Tuning a minibinder against a bacterial AsnC-type protein

The starting design is a 72-residue minibinder with a helix and five strands. Its fifth strand pairs with a strand of the target, a bacterial HTH AsnC-type domain-containing protein, while its first two strands meet a loop near the target's C-terminus. All structures and binding outcomes here are computed, and none has been tested by experiment.

Target: MKVSLDDLDHKILKILESDGRAPAKYIAEQLSVNEVTVSKRLTKIIEGGFCKIIAIADFEKCGFDYLLPIGIRVHGEKLEEVADILSRLNEVFSVNVVSGIQDLEILCATQTLQETKIFLDQTLPAIPGIKSIAPAIASNVYKFETDWTPFANEA

Starting design: MDPVLRRLRDRYRERPNSQVAERDDKLYVRVRMSSGRAYDLVFDAVEEEDGRSFATGRLLEGDMPIRMWVSN

Structure prediction before any mutation:
């Protein structure tokens, strides 16, 4: 689906062209709009593929995490043992049994490129029974307001 | 709460960086990374497939569907 850009979107992009690491707060101040509006527009621009500058810029400074769908092949009858280990990792929020090229598909989140490399190069390969690891194209996790949870405002 | 969700609750409860809560037959989990970043999960259903149990729900950050393996 094609995303169309309006005048505000183009003004945001112009700031990012000159400073690809500009925080949303700074952009909002420069354009006299609220920060939430800028954050929503940045998300739209990134999802629409319009801004290589943010993709080159440090995602960490823009408040995005890395969301990683990872396909995993497993040796022999190690499927359940591997799935159990994966399901207990702090970074892993989904462990699904799939059919086709992969045996398992997991969803994990990391906060930096370095954490992503450690997870892929060290953490996952250390699990006995994994035959191969195939990360999909990383996507960002947008930090919008969270739905109600019982953990809000806990001290 | 569904027995599969109770098993998942107990598994998260054993982890030092996770908090659990139950409300309206749903399991809520907060996972805190070493960076201090927290992620909130809600599991509200169970699926059985080929003798295997999965808790289903959402990662609240980004409103992403999740399906989590729950061993016996």
């Amino acid at each position: 689906m094609k995303v169309s850009l309006d005048d505000l979107d183009h003004k945001i992009l112009k700031i990012l062209e000159s400073d690809g690491r500009a925080p949303a707060k700074y952009i909002a101040e420069q354009l006299s709009v609220n920060e939430v509006t800028v954050s929503k527009r940045l998300t739209k621009i990134i999802e629409g593929g319009f801004c290589k500058i943010i993709a080159i810029a440090d995602f960490e400074k823009c408040g995005f995490d890395y969301l990683l769908p990872i396909g995993i092949r497993v040796h022999g009858e190690k499927l359940e043992e591997v799935a159990d280990i994966l399901s207990r990792l702090n970074e892993v929020f989904s462990v699904n049994v799939v059919s086709g090229i992969q045996d398992l598909e997991i969803l994990c989140a990391t906060q930096t490129l370095q954490e992503t490399k450690i997870f892929l190069d060290q953490t996952l390969p250390a699990i006995p029974g994994i035959k191969s690891i195939a990360p999909a194209i990383a996507s960002n996790v947008y930090k919008f307001e969270t739905d109600w949870t019982p953990f809000a405002n806990e001290a | 709460m569904d027995p599969v969700l109770r098993r998942l609750r107990d598994r998260y409860r054993e982890r030092p960086n996770s908090q659990v809560a139950e409300r309206d037959d749903k399991l809520y989990v907060r996972v805190r990374m070493s960076s201090g970043r927290a992620y909130d999960l809600v599991f509200d259903a169970v699926e059985e497939e080929d003798g295997r149990s999965f808790a289903t729900g959402r990662l609240l950050e980004g409103d992403m569907p999740i399906r989590m393996w729950v061993s016996n």

Each trial mutates the binder and is compared with the incumbent, the best design so far.

Q: In the binder, loop residue Arg15 hydrogen-bonds to and lies against the target's Asn90. Does arginine 15 to glycine make a better binder?

A: No, a far worse one is predicted, with no reliable pose. Glycine has no side chain to reach Asn90 and may also loosen the loop.

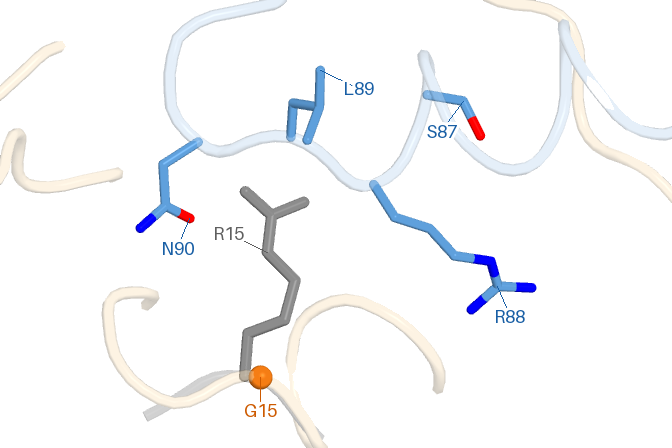
Arginine 15 to glycine, overlaid on the earlier pose near target Ser87 to Asn90, with the old side chain gray, the new orange and target residues blue. The close-ups each come from a single predicted structure, whose polar contacts are dashed; only those that persist from model to model count as bonds in the text.

Q: Gln19, on strand 1, touches target Phe151 and hydrogen-bonds to Glu154; Asp40, on strand 3, touches target Thr149. Is glutamine 19 to arginine plus aspartate 40 to glycine enhancing, neutral or detrimental?

A: Detrimental, by prediction. Arg19 keeps Phe151 but forms no steady bond to Glu154 despite its opposite charge, and Gly40 loses Thr149. Either mutation could be responsible.

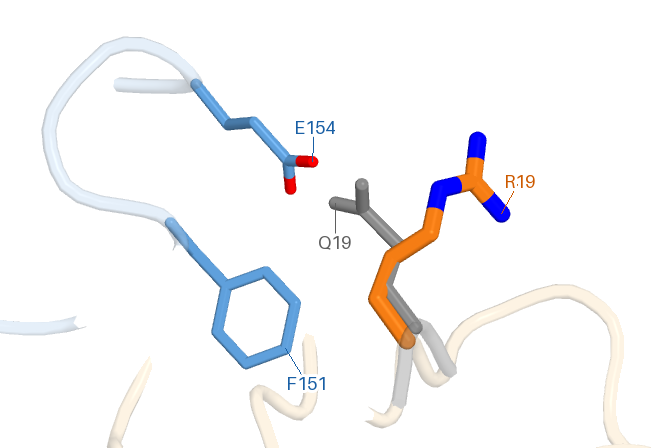
Glutamine 19 to arginine, with target Phe151 and Glu154.

Q: Trp69, on strand 5, pairs its backbone with target Val95 and nestles among Glu80, Ala83, Val95 and Val97. Quick check on tryptophan 69 to aspartate: gain, loss or wash?

A: A large predicted loss, with no dependable pose. Aspartate probably leaves the hydrophobic patch uncovered and brings negative charge near target Glu80 and Asp84.

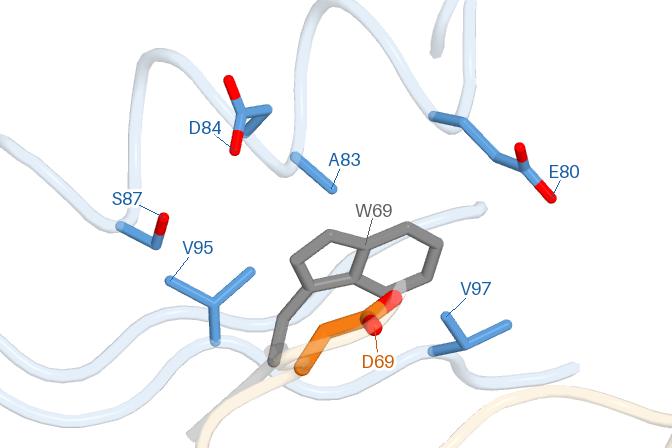
Tryptophan 69 to aspartate, overlaid on the earlier pose by target Glu80, Ala83, Val95 and Val97.

Q: Arg30, on strand 2, rests on target Phe151 and hydrogen-bonds to its backbone; loop residue Ser35 bonds to target Gln111. With arginine 30 to alanine and serine 35 to histidine, does binding drop?

A: Yes, it is predicted to drop. His35 keeps the bond to Gln111, though binder Tyr39 loses its own, and Ala30 has no steady contact. Losing the hold on Phe151 is a plausible cause, but the mutations are not separated here.

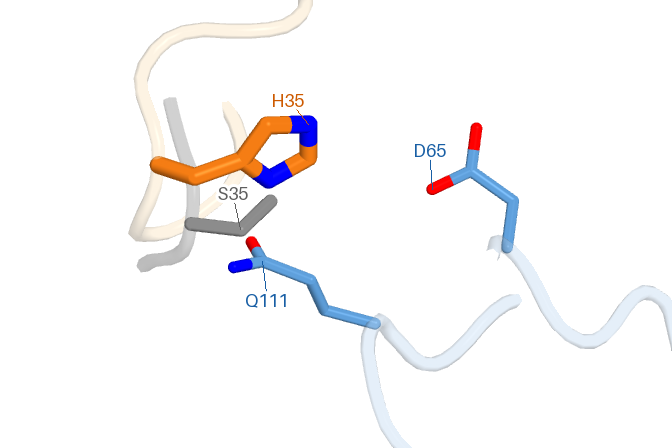
Serine 35 to histidine, with the old binder overlaid on the new pose, by target Asp65 and Gln111.

Q: Arg11, in the helix, hydrogen-bonds to target Ser87 and leans on Arg88 despite their like charges. Which way does arginine 11 to tyrosine move binding?

A: Sharply downward in the model, which finds no convincing pose. Relieving the repulsion is apparently not enough; a rigid ring may be unable to reach Ser87 as flexible arginine does.

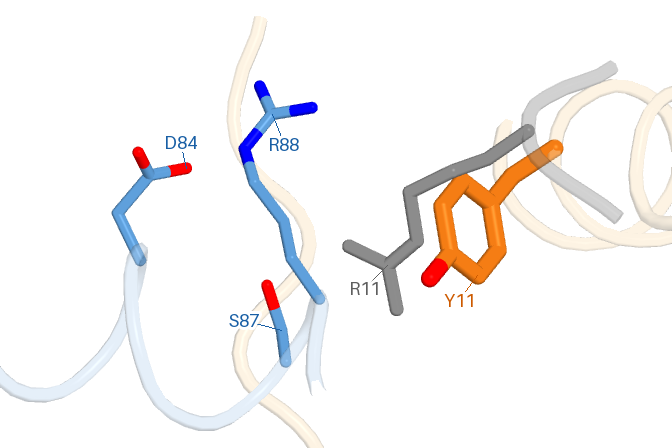
Arginine 11 to tyrosine, with target Asp84, Ser87 and Arg88.

Q: Arg52, on strand 4, forms a salt bridge with target Glu80. Arg67, on strand 5, bonds through its backbone to target Ser94 and Val95, and touches and hydrogen-bonds to Asn96. Do arginine 52 to histidine and arginine 67 to serine improve the binder?

A: No, predicted binding is much worse and the pose uncertain. Shorter, largely uncharged side chains would likely give up the salt bridge and the cover over Asn96, in unknown shares of blame.

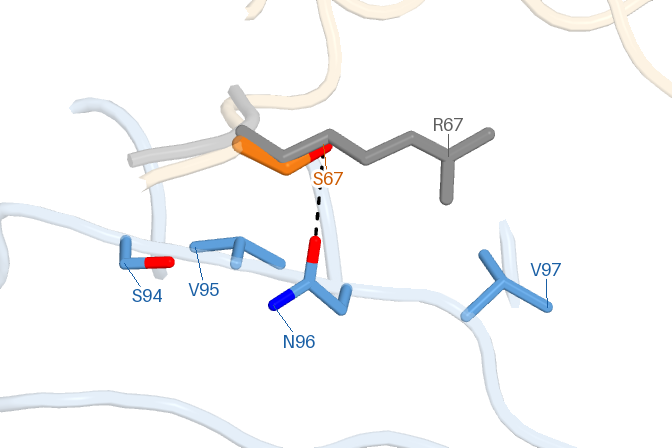
Arginine 67 to serine, with target Ser94 to Val97.

Q: Back to Arg30 and its hold on target Phe151: how would you classify arginine 30 to glycine alone?

A: Detrimental to predicted affinity. Gly30 makes no steady contact, binder Gln19 and Ala21 slip off Phe151, and binder Arg23 leaves target Trp148. This suggests that Arg30 steadies the whole patch, though glycine may also weaken the strand.

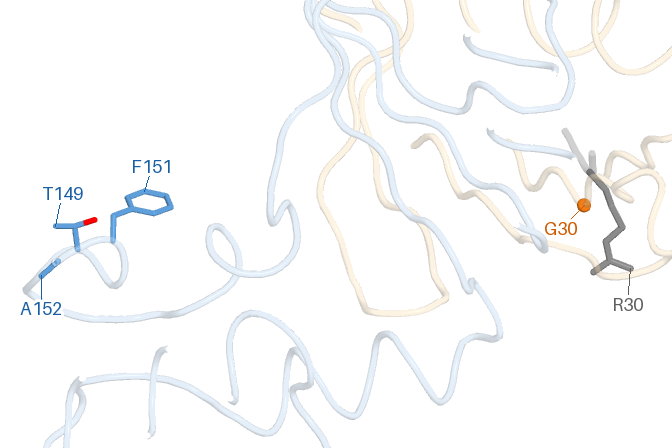
Arginine 30 to glycine, with target Thr149, Phe151 and Ala152.

Q: Phe54, on strand 4, touches target Val97, and Arg67 lies along Ser94 to Asn96. Phenylalanine 54 to isoleucine with arginine 67 to glutamate: gain, loss or wash?

A: A heavy loss, as computed. Ile54 no longer reaches Val97. Glu67 keeps the backbone bonds and still touches Asn96, but without hydrogen-bonding to it. Strand pairing alone seems insufficient; the missing ring, the reversed charge or both may be at fault.

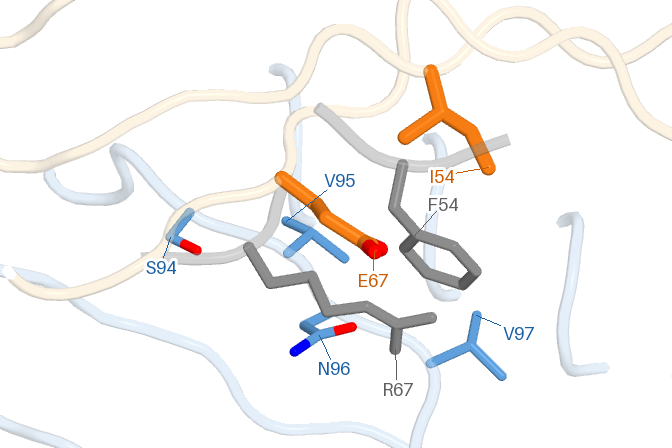
Arginine 67 to glutamate and phenylalanine 54 to isoleucine, with target Ser94 to Val97.

Q: Leu41, on strand 3, sits against target Phe93, and Arg67 against Asn96. Does binding fall with leucine 41 to phenylalanine and arginine 67 to threonine?

A: Yes, steeply in the prediction, and no trustworthy pose emerges. A bigger ring may crowd Phe93, or threonine may be too short to replace arginine.

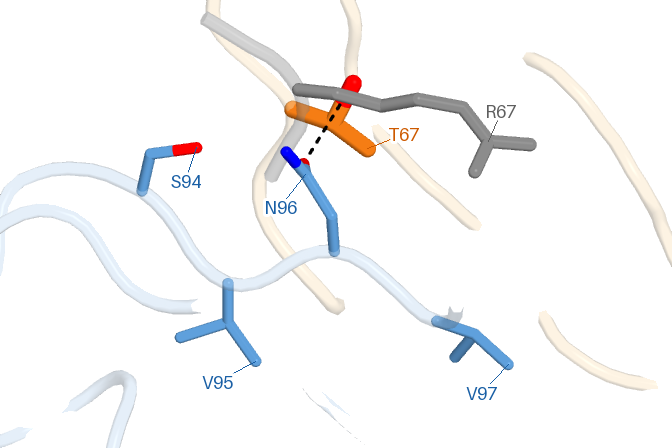
Arginine 67 to threonine, with target Ser94 to Val97.

Q: Arg15 bonds to target Asn90. Tyr39, on strand 3, hydrogen-bonds to target Asp65 and Gln111 and covers Phe93 and Ala109. What direction does binding take with arginine 15 to leucine and tyrosine 39 to asparagine?

A: Far downward, by the model, with no settled pose. Leucine's side chain cannot hydrogen-bond, and asparagine lacks tyrosine's reach and ring. Losing Arg15 was costly before, so the part played by Tyr39 stays unclear.

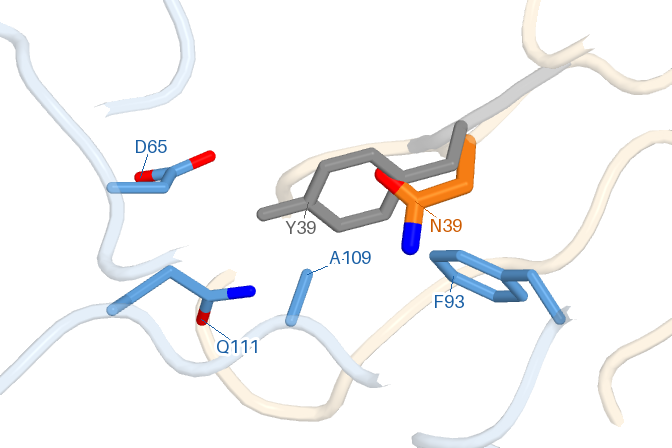
Tyrosine 39 to asparagine, overlaid on the earlier pose by target Asp65, Phe93, Ala109 and Gln111.

Q: Gln19 touches target Phe151 and bonds to Glu154. Does glutamine 19 to glutamate make a better binder?

A: No, a worse one is expected. Glu19 stays on Phe151 but loses Glu154, plausibly because the two acids repel. Binder Arg15 also loses its bond to target Asn90.

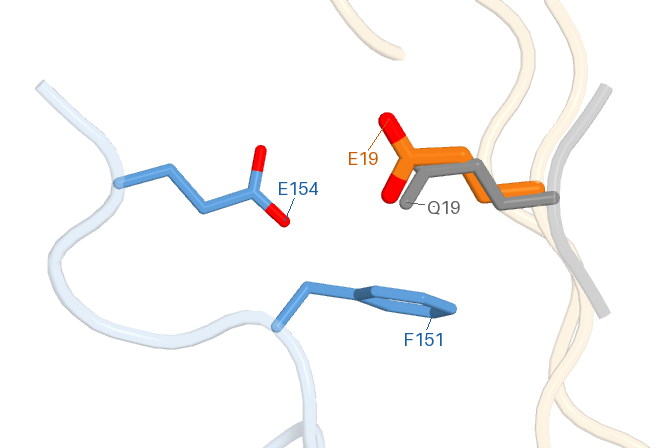
Glutamine 19 to glutamate, with target Phe151 and Glu154.

Q: Glu49, on strand 3, has no steady contact with the target. Is glutamate 49 to arginine enhancing, neutral or detrimental?

A: Enhancing, in the prediction, and this variant becomes the incumbent. Arg49 hydrogen-bonds to target Asn96 and the backbone of Val97, while binder Phe54 gains contact with Asn96 and Trp69 with Ser87. A long hydrogen-bond donor seems to reach groups that glutamate left unused.

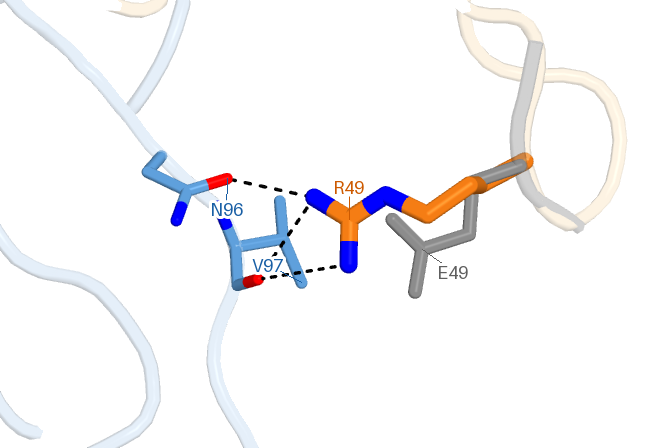
Glutamate 49 to arginine, with target Asn96 and Val97.

Q: Phe54 now lies on target Asn96 and Val97. Phenylalanine 54 to methionine: gain, loss or wash?

A: A predicted loss. Met54 keeps Asn96 but leaves Val97, and binder Arg49 loses its bond to Asn96. The flat ring probably both covers Val97 and helps position the arginine.

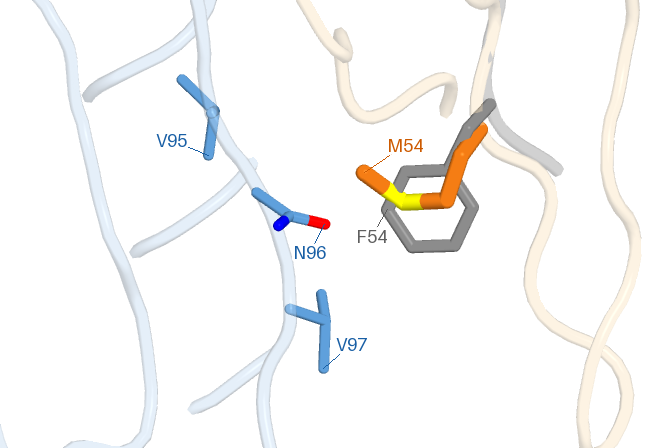
Phenylalanine 54 to methionine, with target Val95, Asn96 and Val97.

Q: Gln19 still meets target Phe151 and Glu154. Does binding drop with glutamine 19 to methionine?

A: No, modelled binding holds about steady, and the incumbent stays. Met19 rests against both residues without the hydrogen bond. That bond therefore looks replaceable when an uncharged side chain of similar size fills the space.

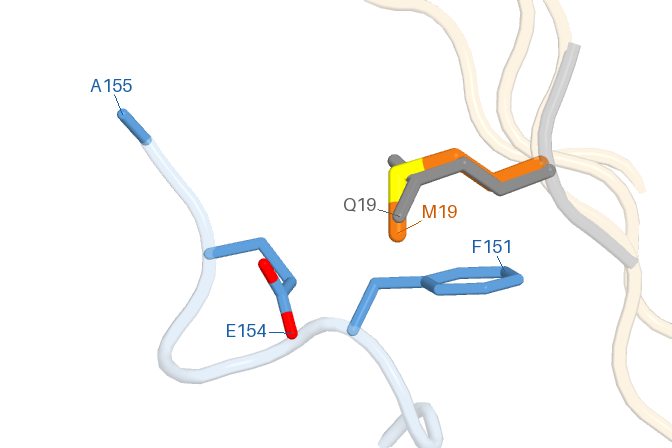
Glutamine 19 to methionine, with target Phe151, Glu154 and Ala155.

Q: In the incumbent, Arg30 touches target Phe151 and bonds to the backbones of Phe151 and Glu154; loop residue Arg58 forms a salt bridge with target Asp147. Which way do arginine 30 to tyrosine and arginine 58 to isoleucine move binding?

A: Downward, as modelled. Neither new residue keeps a steady contact, and binder Gln19 loses its bond to Glu154. Bulk apparently cannot restore arginine's backbone bonds, though the lost salt bridge may also matter.

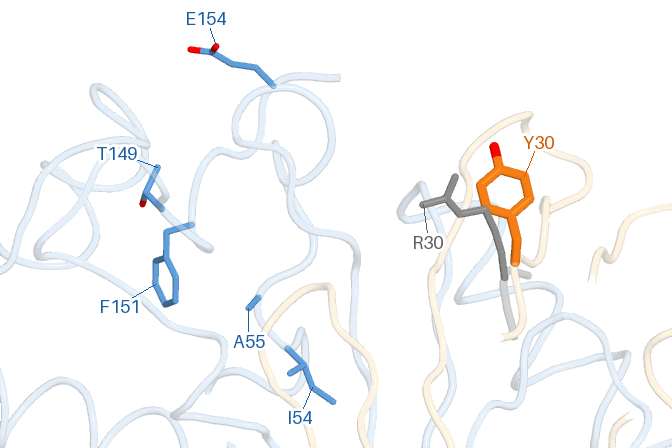
Arginine 30 to tyrosine, with target Thr149, Phe151 and Glu154.

Q: Arg67 bonds through its backbone to target Ser94 and Val95 and touches Asn96. Trp69 pairs with Val95 and also contacts target Glu80, Ala83, Ser87 and Val97. Do arginine 67 to lysine and tryptophan 69 to tyrosine make a better binder?

A: Yes, by prediction, and both join the incumbent. Lys67 preserves arginine's contacts and charge. Tyr69 keeps the pairing, Glu80 and Ala83, trading Ser87 and Val97 for Asp84. The smaller ring may suit that acidic helix, but the contacts do not clearly explain the gain, and neither mutation was tried alone.

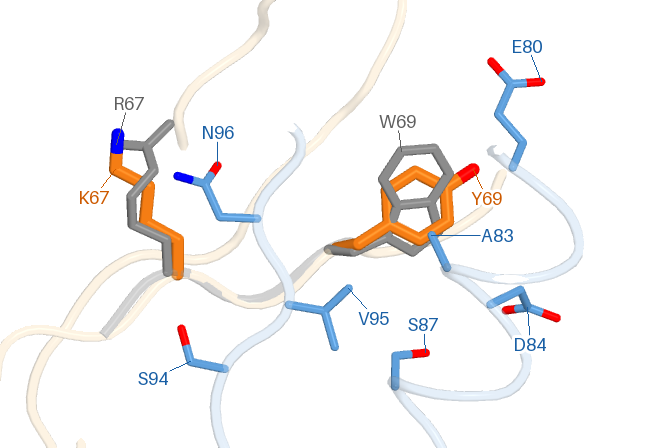
Tryptophan 69 to tyrosine and arginine 67 to lysine, with target Glu80, Ala83, Asp84 and Ser94 to Asn96.

The best design overall carries Arg49, Lys67 and Tyr69. It is predicted to bind far better than the start, with a confidently modelled interface.

Final design: MDPVLRRLRDRYRERPNSQVAERDDKLYVRVRMSSGRAYDLVFDAVEERDGRSFATGRLLEGDMPIKMYVSN

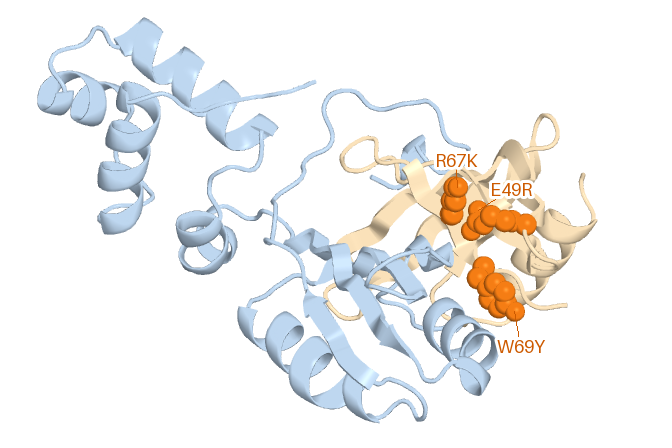
The final complex, with the target pale blue, the binder pale orange and the changed side chains as orange spheres.

Q: What does this target want from a binder?

A: The predictions favor strand pairing at target Ser94 and Val95, backed by a long, positive side chain at binder position 67, aromatic rings at 54 and 69, and Arg49 reaching target Asn96 and Val97. They favor keeping arginines at 11, 15 and 30, facing target Ser87, Asn90 and Phe151, and uncharged glutamine or methionine at 19. Binder Tyr39 and Leu41 against target Phe93, and Arg52 against Glu80, seem worth keeping, though they were changed only alongside other residues. The models disfavor acids at 19 and 69, glycine at 15 and 30, tyrosine at 11 and methionine at 54. Short or acidic residues at 67 also look risky, on the evidence of paired mutations only.